Student: The target is an NR LBD domain-containing protein from Caenorhabditis.

Target sequence: MIIQQVPIVFQYQVPALTELFHLSQKAKTELKDHGKLDSSIATAVSRLENNVAVLLLIALMPPTQKLRTVAETAFQNLEDLQNEGHFPIL

Starting nanobody: QVQLQESGGGLVQPGGSLRLSCIASGRTSSIIVMGWFRQVPGKERTFVSGIIIEGGQTYYVNSVKGRFTISRDRAKNTVYLQMNSLKPEDTAVYYCAATLSDSNDRYWGQGTQVTVSS

Backbone model:
């Protein structure tokens, strides 16, 4: 939900990215607590964490075309994750 | 409101080491990401390394991987950049930067000069 309907401006906002990062950390902890760190879901959580972290780091930087391309790739990876059904409430 | 203060720059010979520090003050509990950038006169500021404060995840540009290490001390509100095996091309003004979890604003320090020369 959130990723599919989020406007471009909202997707670049640090508060929204922080919420997604917190979600990834909670999911990682739950997988660790249930002994599922080697699952396909664990791989999906790692992909979520990495792509959100990239976007948070880009928020530090002056915008350039190269960074825009990196950000677009990270957003596409997040959309792919949503389409795979691992994070339906995203 | 966050204020950032860098320190630890200086003159060093090629192959040498320096450790930069960035002390944050103000709304430090709200900082989500910090990083280091560098700038050579006449060129734009470029990313060197970054760290997600909550999780500790680190990132580096390829040219510094294996030589530079970013770390944090949350109790001291400080981020460090350990710079080893320094090369003349590492010569630049190094800036600390931060973003808060509730804002799109970026905060910058004043910069610290690093000069790698014989």
């Amino acid at each position: 939900m959130i990723i599919q309907q989020v406007p471009i401006v909202f997707q670049y906002q640090v508060p929204a990215l922080t919420e997604l990062f917190h979600l990834s950390q909670k999911a990682k902890t739950e997988l660790k607590d249930h002994g599922k760190l080697d699952s396909s879901i664990a791989t999906a959580v790692s992909r979520l964490e990495n792509n959100v972290a990239v976007l948070l780091l880009i928020a530090l930087m002056p915008p350039t075309q190269k960074l825009r391309t990196v950000a677009e790739t990270a957003f596409q990876n997040l959309e792919d994750l949503q389409n795979e059904g691992h994070f339906p409430i995203l | 409101q966050v204020q950032l203060q860098e320190s630890g720059g200086g003159l060093v010979q090629p192959g040498g080491s320096l450790r930069l520090s960035c002390i944050a003050s103000g709304r430090t509990s709200s900082i989500i990401v910090m990083g280091w950038f560098r700038q050579v006169p006449g060129k734009e500021r470029t990313f060197v390394s970054g760290i997600i404060i909550e999780g500790g995840q680190t990132y580096y540009v390829n040219s510094v991987k294996g030589r530079f290490t970013i770390s944090r001390d949350r109790a001291k509100n400080t981020v460090y950049l350990q710079m080893n095996s320094l090369k003349p091309e590492d010569t630049a003004v190094y800036y600390c930067a931060a973003t808060l979890s509730d804002s799109n604003d970026r905060y910058w320090g004043q910069g610290t000069q690093v000069t790698v020369s014989s």

Tutor: Every structure and outcome here is a computer prediction, with no lab measurement behind it.

Student: Numbering sequentially along each chain, is binding lost with the nanobody swaps Gly55 to Asn and Thr99 to Leu?

Tutor: No, a large gain is predicted. In CDR2, Gly55 only grazes the target, whereas Asn55 packs against target Phe21 and hydrogen-bonds to Glu49, contacts that binder Gln57 gives up. In CDR3, Thr99 rests on target Val14, while Leu99 reaches Ala59 and Leu60, a hydrophobic patch that plausibly suits it. Either swap could be responsible, and both enter the template, our best design so far.

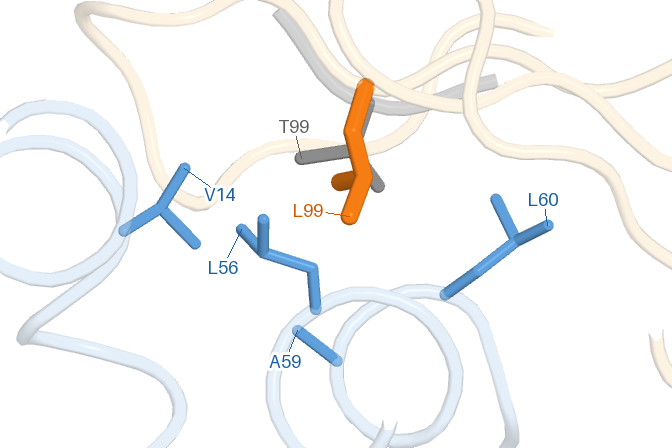
Thr99 to Leu near target Val14, Ala59 and Leu60, with the old side chain gray, the new one orange and target residues blue. Only one of the repeated predictions is pictured each time, with dashes for its possible hydrogen bonds; the text goes by what most predictions agree on, which may be fewer bonds.

Student: Would Ile52 to Trp with Ser101 to His make a stronger or weaker candidate?

Tutor: Much weaker, it seems, with no reliable pose predicted. Ile52 fits against target Phe21, Ala53 and Leu57, where tryptophan may be too bulky. Changing CDR3's Ser101, which rests on target Thr18, could also hurt.

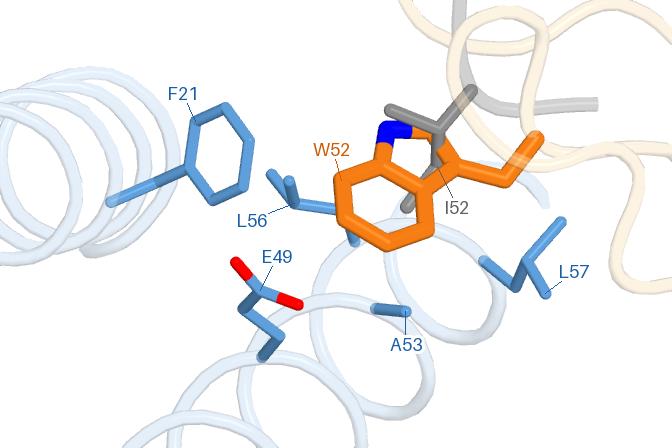
Ile52 to Trp beside target Phe21, Ala53 and Leu57.

Student: If Asn104 to Ile and Arg106 to Leu were the only differences from the template, would binding remain the same?

Tutor: Yes, predicted binding is about the same, but the pose differs. The original CDR3 residues hydrogen-bond to the target backbone, Asn104 at Val14 and Arg106 at Leu60 and Met61. Their hydrophobic replacements pack elsewhere, Ile104 on target Thr73 and Ala74, Leu106 on Ala53 and Val54, and both bond to Asn50 through their backbones. The template stays.

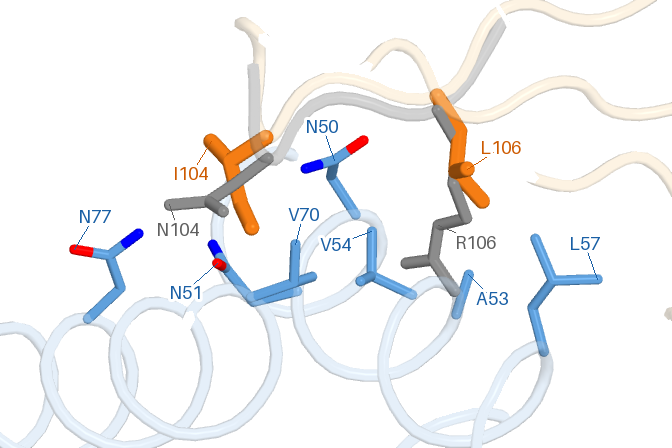
Asn104 to Ile and Arg106 to Leu near target Asn50, Ala53 and Val54, with the old binder laid onto the new pose.

Student: How does Ile32 to Asp with Ser101 to Glu compare with the template?

Tutor: It probably underperforms badly, and the prediction finds no convincing pose. CDR1's Ile32 lies loosely by target Thr18, Phe21 and Leu56. Two new negative charges may be costly to bury against this largely nonpolar surface.

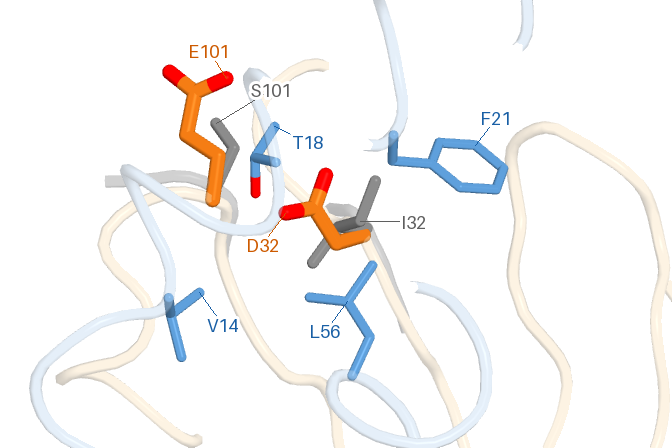
Ile32 to Asp and Ser101 to Glu near target Thr18, Phe21 and Leu56, with the mutant laid onto the earlier pose.

Student: Is binding lost with Ile51 to Val and Ser101 to Leu?

Tutor: Yes, predicted binding declines sharply. CDR2 position 51 only brushes target Leu57 either way. Leu101 loses serine's packing on target Thr18, while binder Ile52 gains contact with Leu56. These small changes don't explain so large a drop.

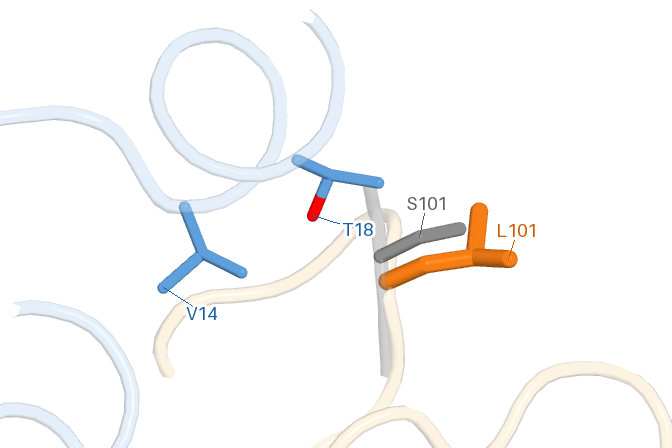
Ser101 to Leu beside target Val14 and Thr18.

Student: Is a mutant with Tyr59 to Ala and Arg106 to Pro a stronger or weaker candidate?

Tutor: Weaker, the prediction suggests, and the pose shifts. CDR2's Tyr59 covers target Leu57 and Met61, whereas the small Ala59 meets Leu60 and Met61. Pro106 cannot donate arginine's hydrogen bonds and sits against target Asn50 instead. Either loss could matter.

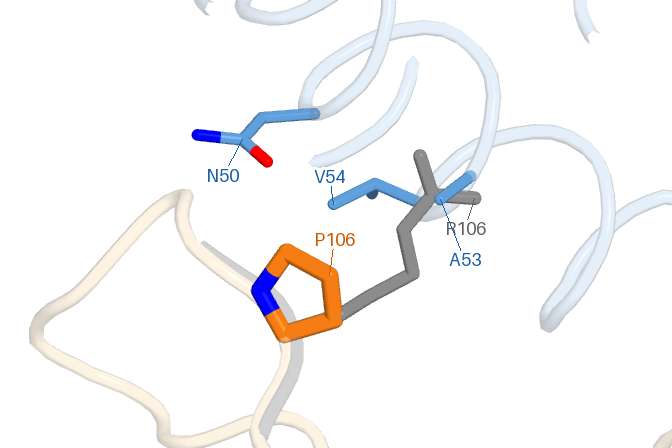
Arg106 to Pro near target Asn50, Ala53 and Val54, with the old binder laid onto the new pose.

Student: With only Leu99 to Ile and Ser103 to Ile, would binding remain the same?

Tutor: No, it is predicted to fall steeply, leaving no dependable pose. Isoleucine branches nearer the backbone and may not reproduce Leu99's fit on target Ala59 and Leu60. It also adds bulk where CDR3's Ser103 just skims target Val14 and Pro15.

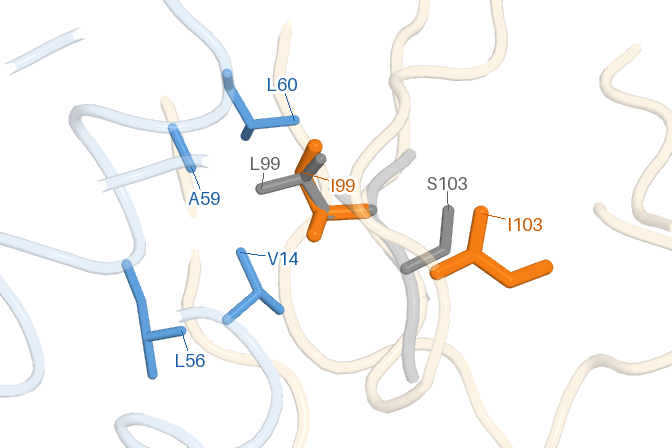
Leu99 to Ile and Ser103 to Ile, with target Val14, Ala59 and Leu60.

Student: How do Ser101 to Asn and Arg106 to Gln affect the binder?

Tutor: This mutant probably underperforms the template. Asn101 still meets target Thr18. Gln106 still packs on target Leu60, but its hydrogen bonds go to the backbone of Ala59 and Leu60 rather than Leu60 and Met61. Arginine's reach and charge may suit this helix end better, though neither swap is isolated.

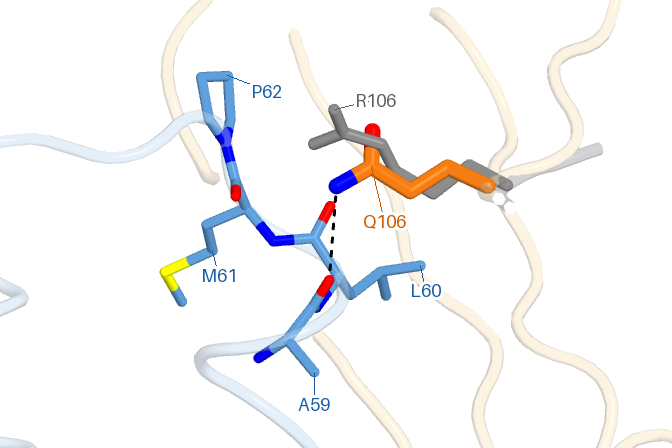
Arg106 to Gln beside target Ala59, Leu60 and Met61.

Student: Is binding lost with Gln57 to Arg and Thr58 to Asp?

Tutor: No, the prediction is a gain. In CDR2, Arg57 keeps glutamine's packing on target Ala53 and adds hydrogen bonds to the side chain and backbone of Asn50. Position 58 has no lasting target contact either way, so arginine is the likelier contributor, though that is an inference. Both swaps join the template.

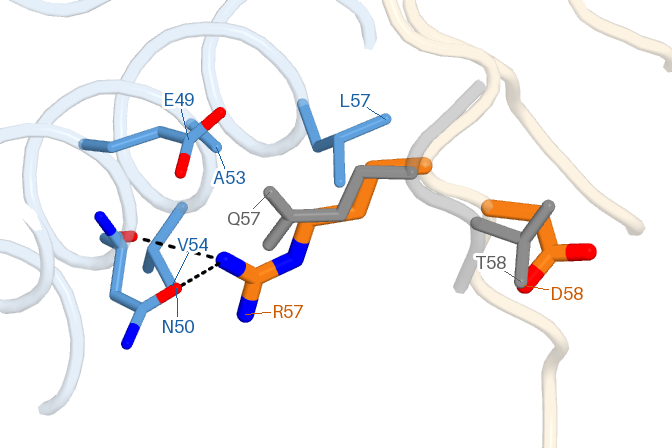
Gln57 to Arg and Thr58 to Asp, with target Glu49, Asn50 and Ala53.

Student: Would Gly35 to Phe with Ser101 to Trp be stronger or weaker?

Tutor: Far weaker, it seems, as no credible complex is predicted. CDR1's Gly35 hardly reaches target Leu60, and a ring there might crowd the interface or the nanobody itself. Tryptophan could likewise be awkward against target Thr18.

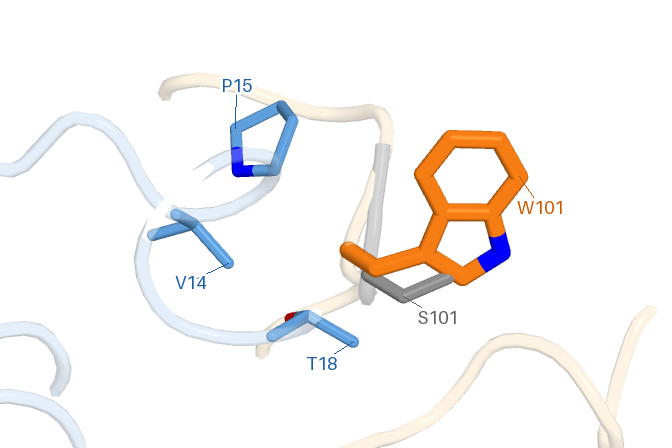
Ser101 to Trp near target Val14, Pro15 and Thr18, with the mutant laid onto the earlier pose.

Student: If just Ile52 to Gly and Ser101 to Gly were made, would binding stay the same?

Tutor: No, it is expected to decrease. Gly52 gives up packing on target Phe21 and Ala53 and scarcely meets Leu57. Binder Val33 and Arg57 pick up Leu57, but Arg57 loses its bond to the target's Asn50 backbone. Gly101 holds target Thr18 through a backbone hydrogen bond, so the hollow at 52 looks the likelier cost.

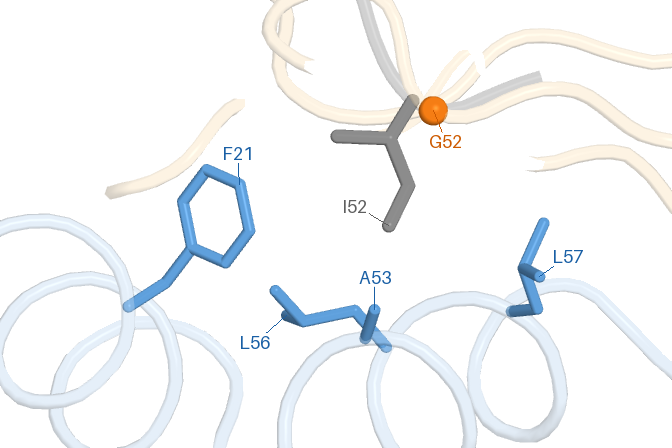
Ile52 to Gly beside target Phe21, Ala53 and Leu57.

Student: How does Glu54 to Arg with Leu100 to Glu fare against the template?

Tutor: It probably does far worse. In CDR2, Arg54 keeps glutamate's packing on target Phe21 and hydrogen bond to His22, and adds contact with Gln25. CDR3 position 100 stays only faintly in touch with target Val14. The altered charges may matter, but the contacts don't account for the fall.

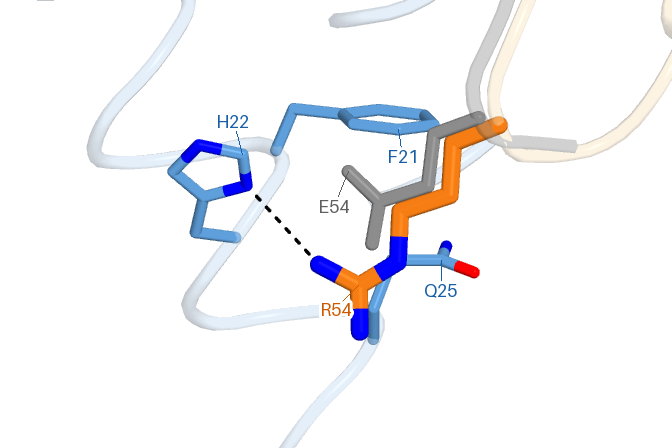
Glu54 to Arg beside target Phe21, His22 and Gln25.

Student: Is binding lost with Ser101 to Gly and Ser103 to Ala?

Tutor: No, it is predicted to be preserved. Gly101 again bonds to target Thr18, and Ala103 skims Val14 and Pro15 as serine does. Binder Ile32 gains target Phe21, while Leu99 loses Leu60 and Arg106 its bond to Met61. This supports suspecting Gly52 in the double-glycine mutant. The template is unchanged.

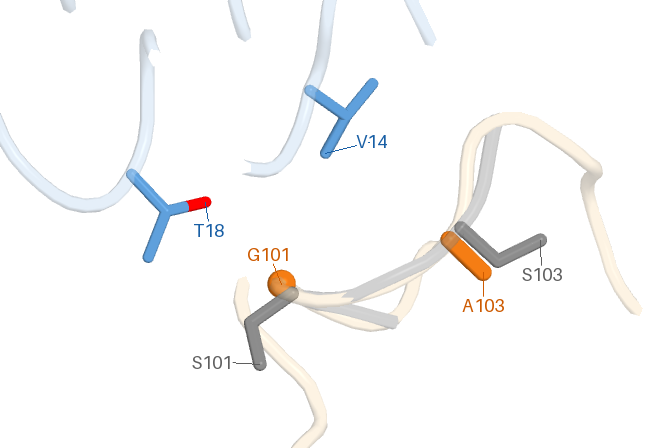
Ser101 to Gly and Ser103 to Ala near target Val14 and Thr18.

Student: Would Ile32 to Phe with Arg57 to Lys give a stronger or weaker candidate?

Tutor: Much weaker, by the prediction. Phe32 adds target Thr18, Phe21 and His22 to isoleucine's contact with Leu56, but Lys57 drops the Asn50 hydrogen bonds and Ala53 packing to lie against Glu49. Nearby packing rearranges, with binder Val33 losing target Leu60 and Ile52 losing Leu57. Touching more residues need not mean fitting better.

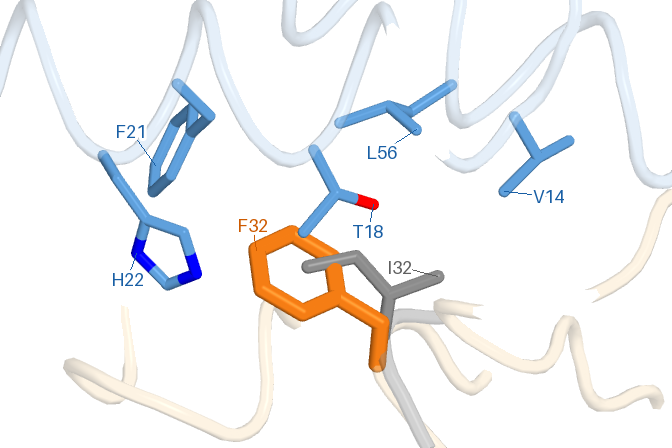
Ile32 to Phe among target Thr18, Phe21, His22 and Leu56.

Student: With Ser101 to Lys and Asp102 to Ser as the only differences, would binding remain the same?

Tutor: Yes, roughly so in the prediction, and the template stays. Lys101 keeps target Thr18 and extends to His22, CDR3 position 102 remains at the fringe of target Pro15, and binder Arg106 loses its bond to Met61. Since a long, flexible lysine is accommodated, size alone cannot explain the earlier losses involving 101.

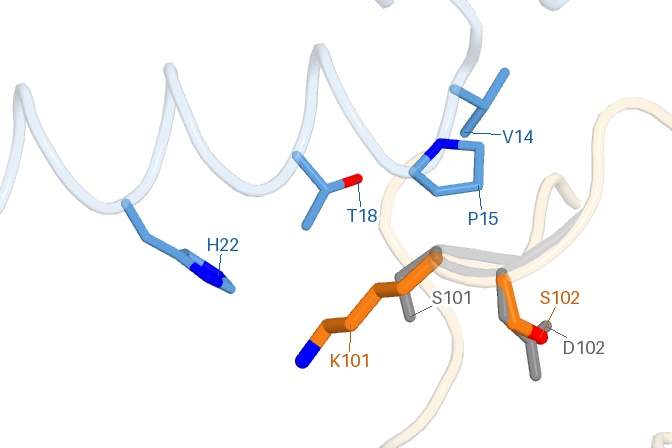
Ser101 to Lys and Asp102 to Ser near target Pro15, Thr18 and His22.

Student: How do Ile52 to Val and Tyr59 to Trp compare with the template?

Tutor: The mutant probably outperforms it. Val52 retains isoleucine's packing on target Phe21, Ala53 and Leu57. Where Tyr59 rests only on target Met61, Trp59 also spans Leu57, Leu67 and Val70. That broader hydrophobic cover may outweigh the loss of binder Arg57's bonds to target Asn50, although valine could contribute too. Both swaps go into the template.

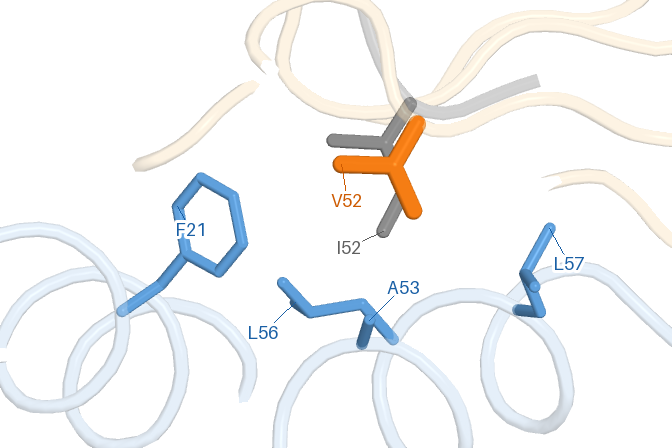
Ile52 to Val beside target Phe21, Ala53 and Leu57.

Student: Is binding lost with Asn55 to Ser and Arg57 to Phe?

Tutor: Yes, predicted binding declines. Ser55 keeps target Phe21 but loses the hydrogen bond to Glu49. Phe57 spreads from target Ala53 onto Asn50, Val54 and Leu57, yet removes a positive charge near Glu49. This edge of the site appears to prefer polar partners.

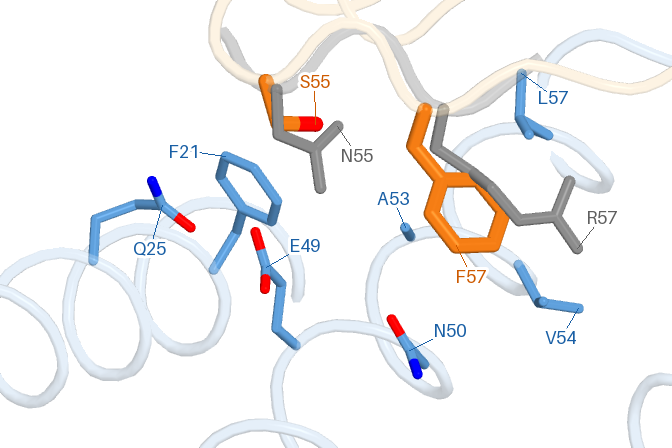
Asn55 to Ser and Arg57 to Phe near target Phe21, Glu49, Asn50 and Ala53.

Student: Which design is best overall?

Tutor: The template carrying Val52, Asn55, Arg57, Asp58, Trp59 and Leu99. Its modelled interface is confident, and it is predicted to bind far better than the start.

Final sequence: QVQLQESGGGLVQPGGSLRLSCIASGRTSSIIVMGWFRQVPGKERTFVSGIVIENGRDWYVNSVKGRFTISRDRAKNTVYLQMNSLKPEDTAVYYCAALLSDSNDRYWGQGTQVTVSS

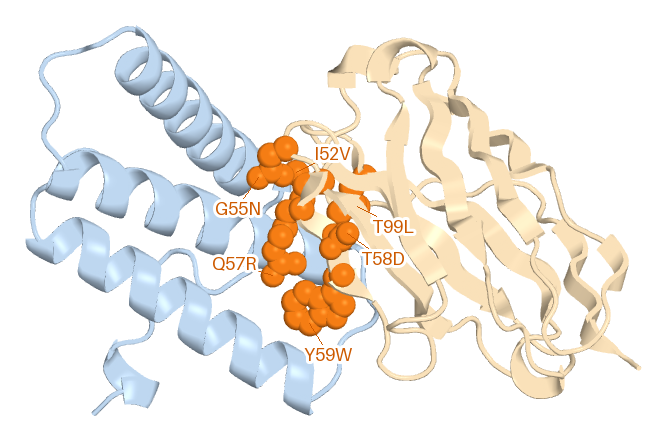
The final complex, with the target pale blue, the binder pale orange and side chains that differ from the start as orange spheres.

Student: What does this target want from a binder?

Tutor: The predictions favor well-fitted hydrophobic packing on its helices: a medium aliphatic side chain at binder 52 against target Phe21, Ala53 and Leu57, tryptophan at 59 over Leu57, Met61, Leu67 and Val70, and leucine at 99 on Ala59 and Leu60. Binder Ile32, Val33, Phe37 and Phe47 complete the cover from target Leu56 to Pro62.

Around this, they favor polar residues: binder Asn55 bonding to target Glu49, Arg57 nearby, and Asn104 and Arg106 bonding to the target backbone. Serine, glycine or lysine can serve at 101.

With the caution that every swap comes paired, the predictions argue against glycine or tryptophan at 52, aspartate or phenylalanine at 32, a ring at 35, alanine at 59, isoleucine at 99, lysine or phenylalanine at 57, and new charges at 54 and 100.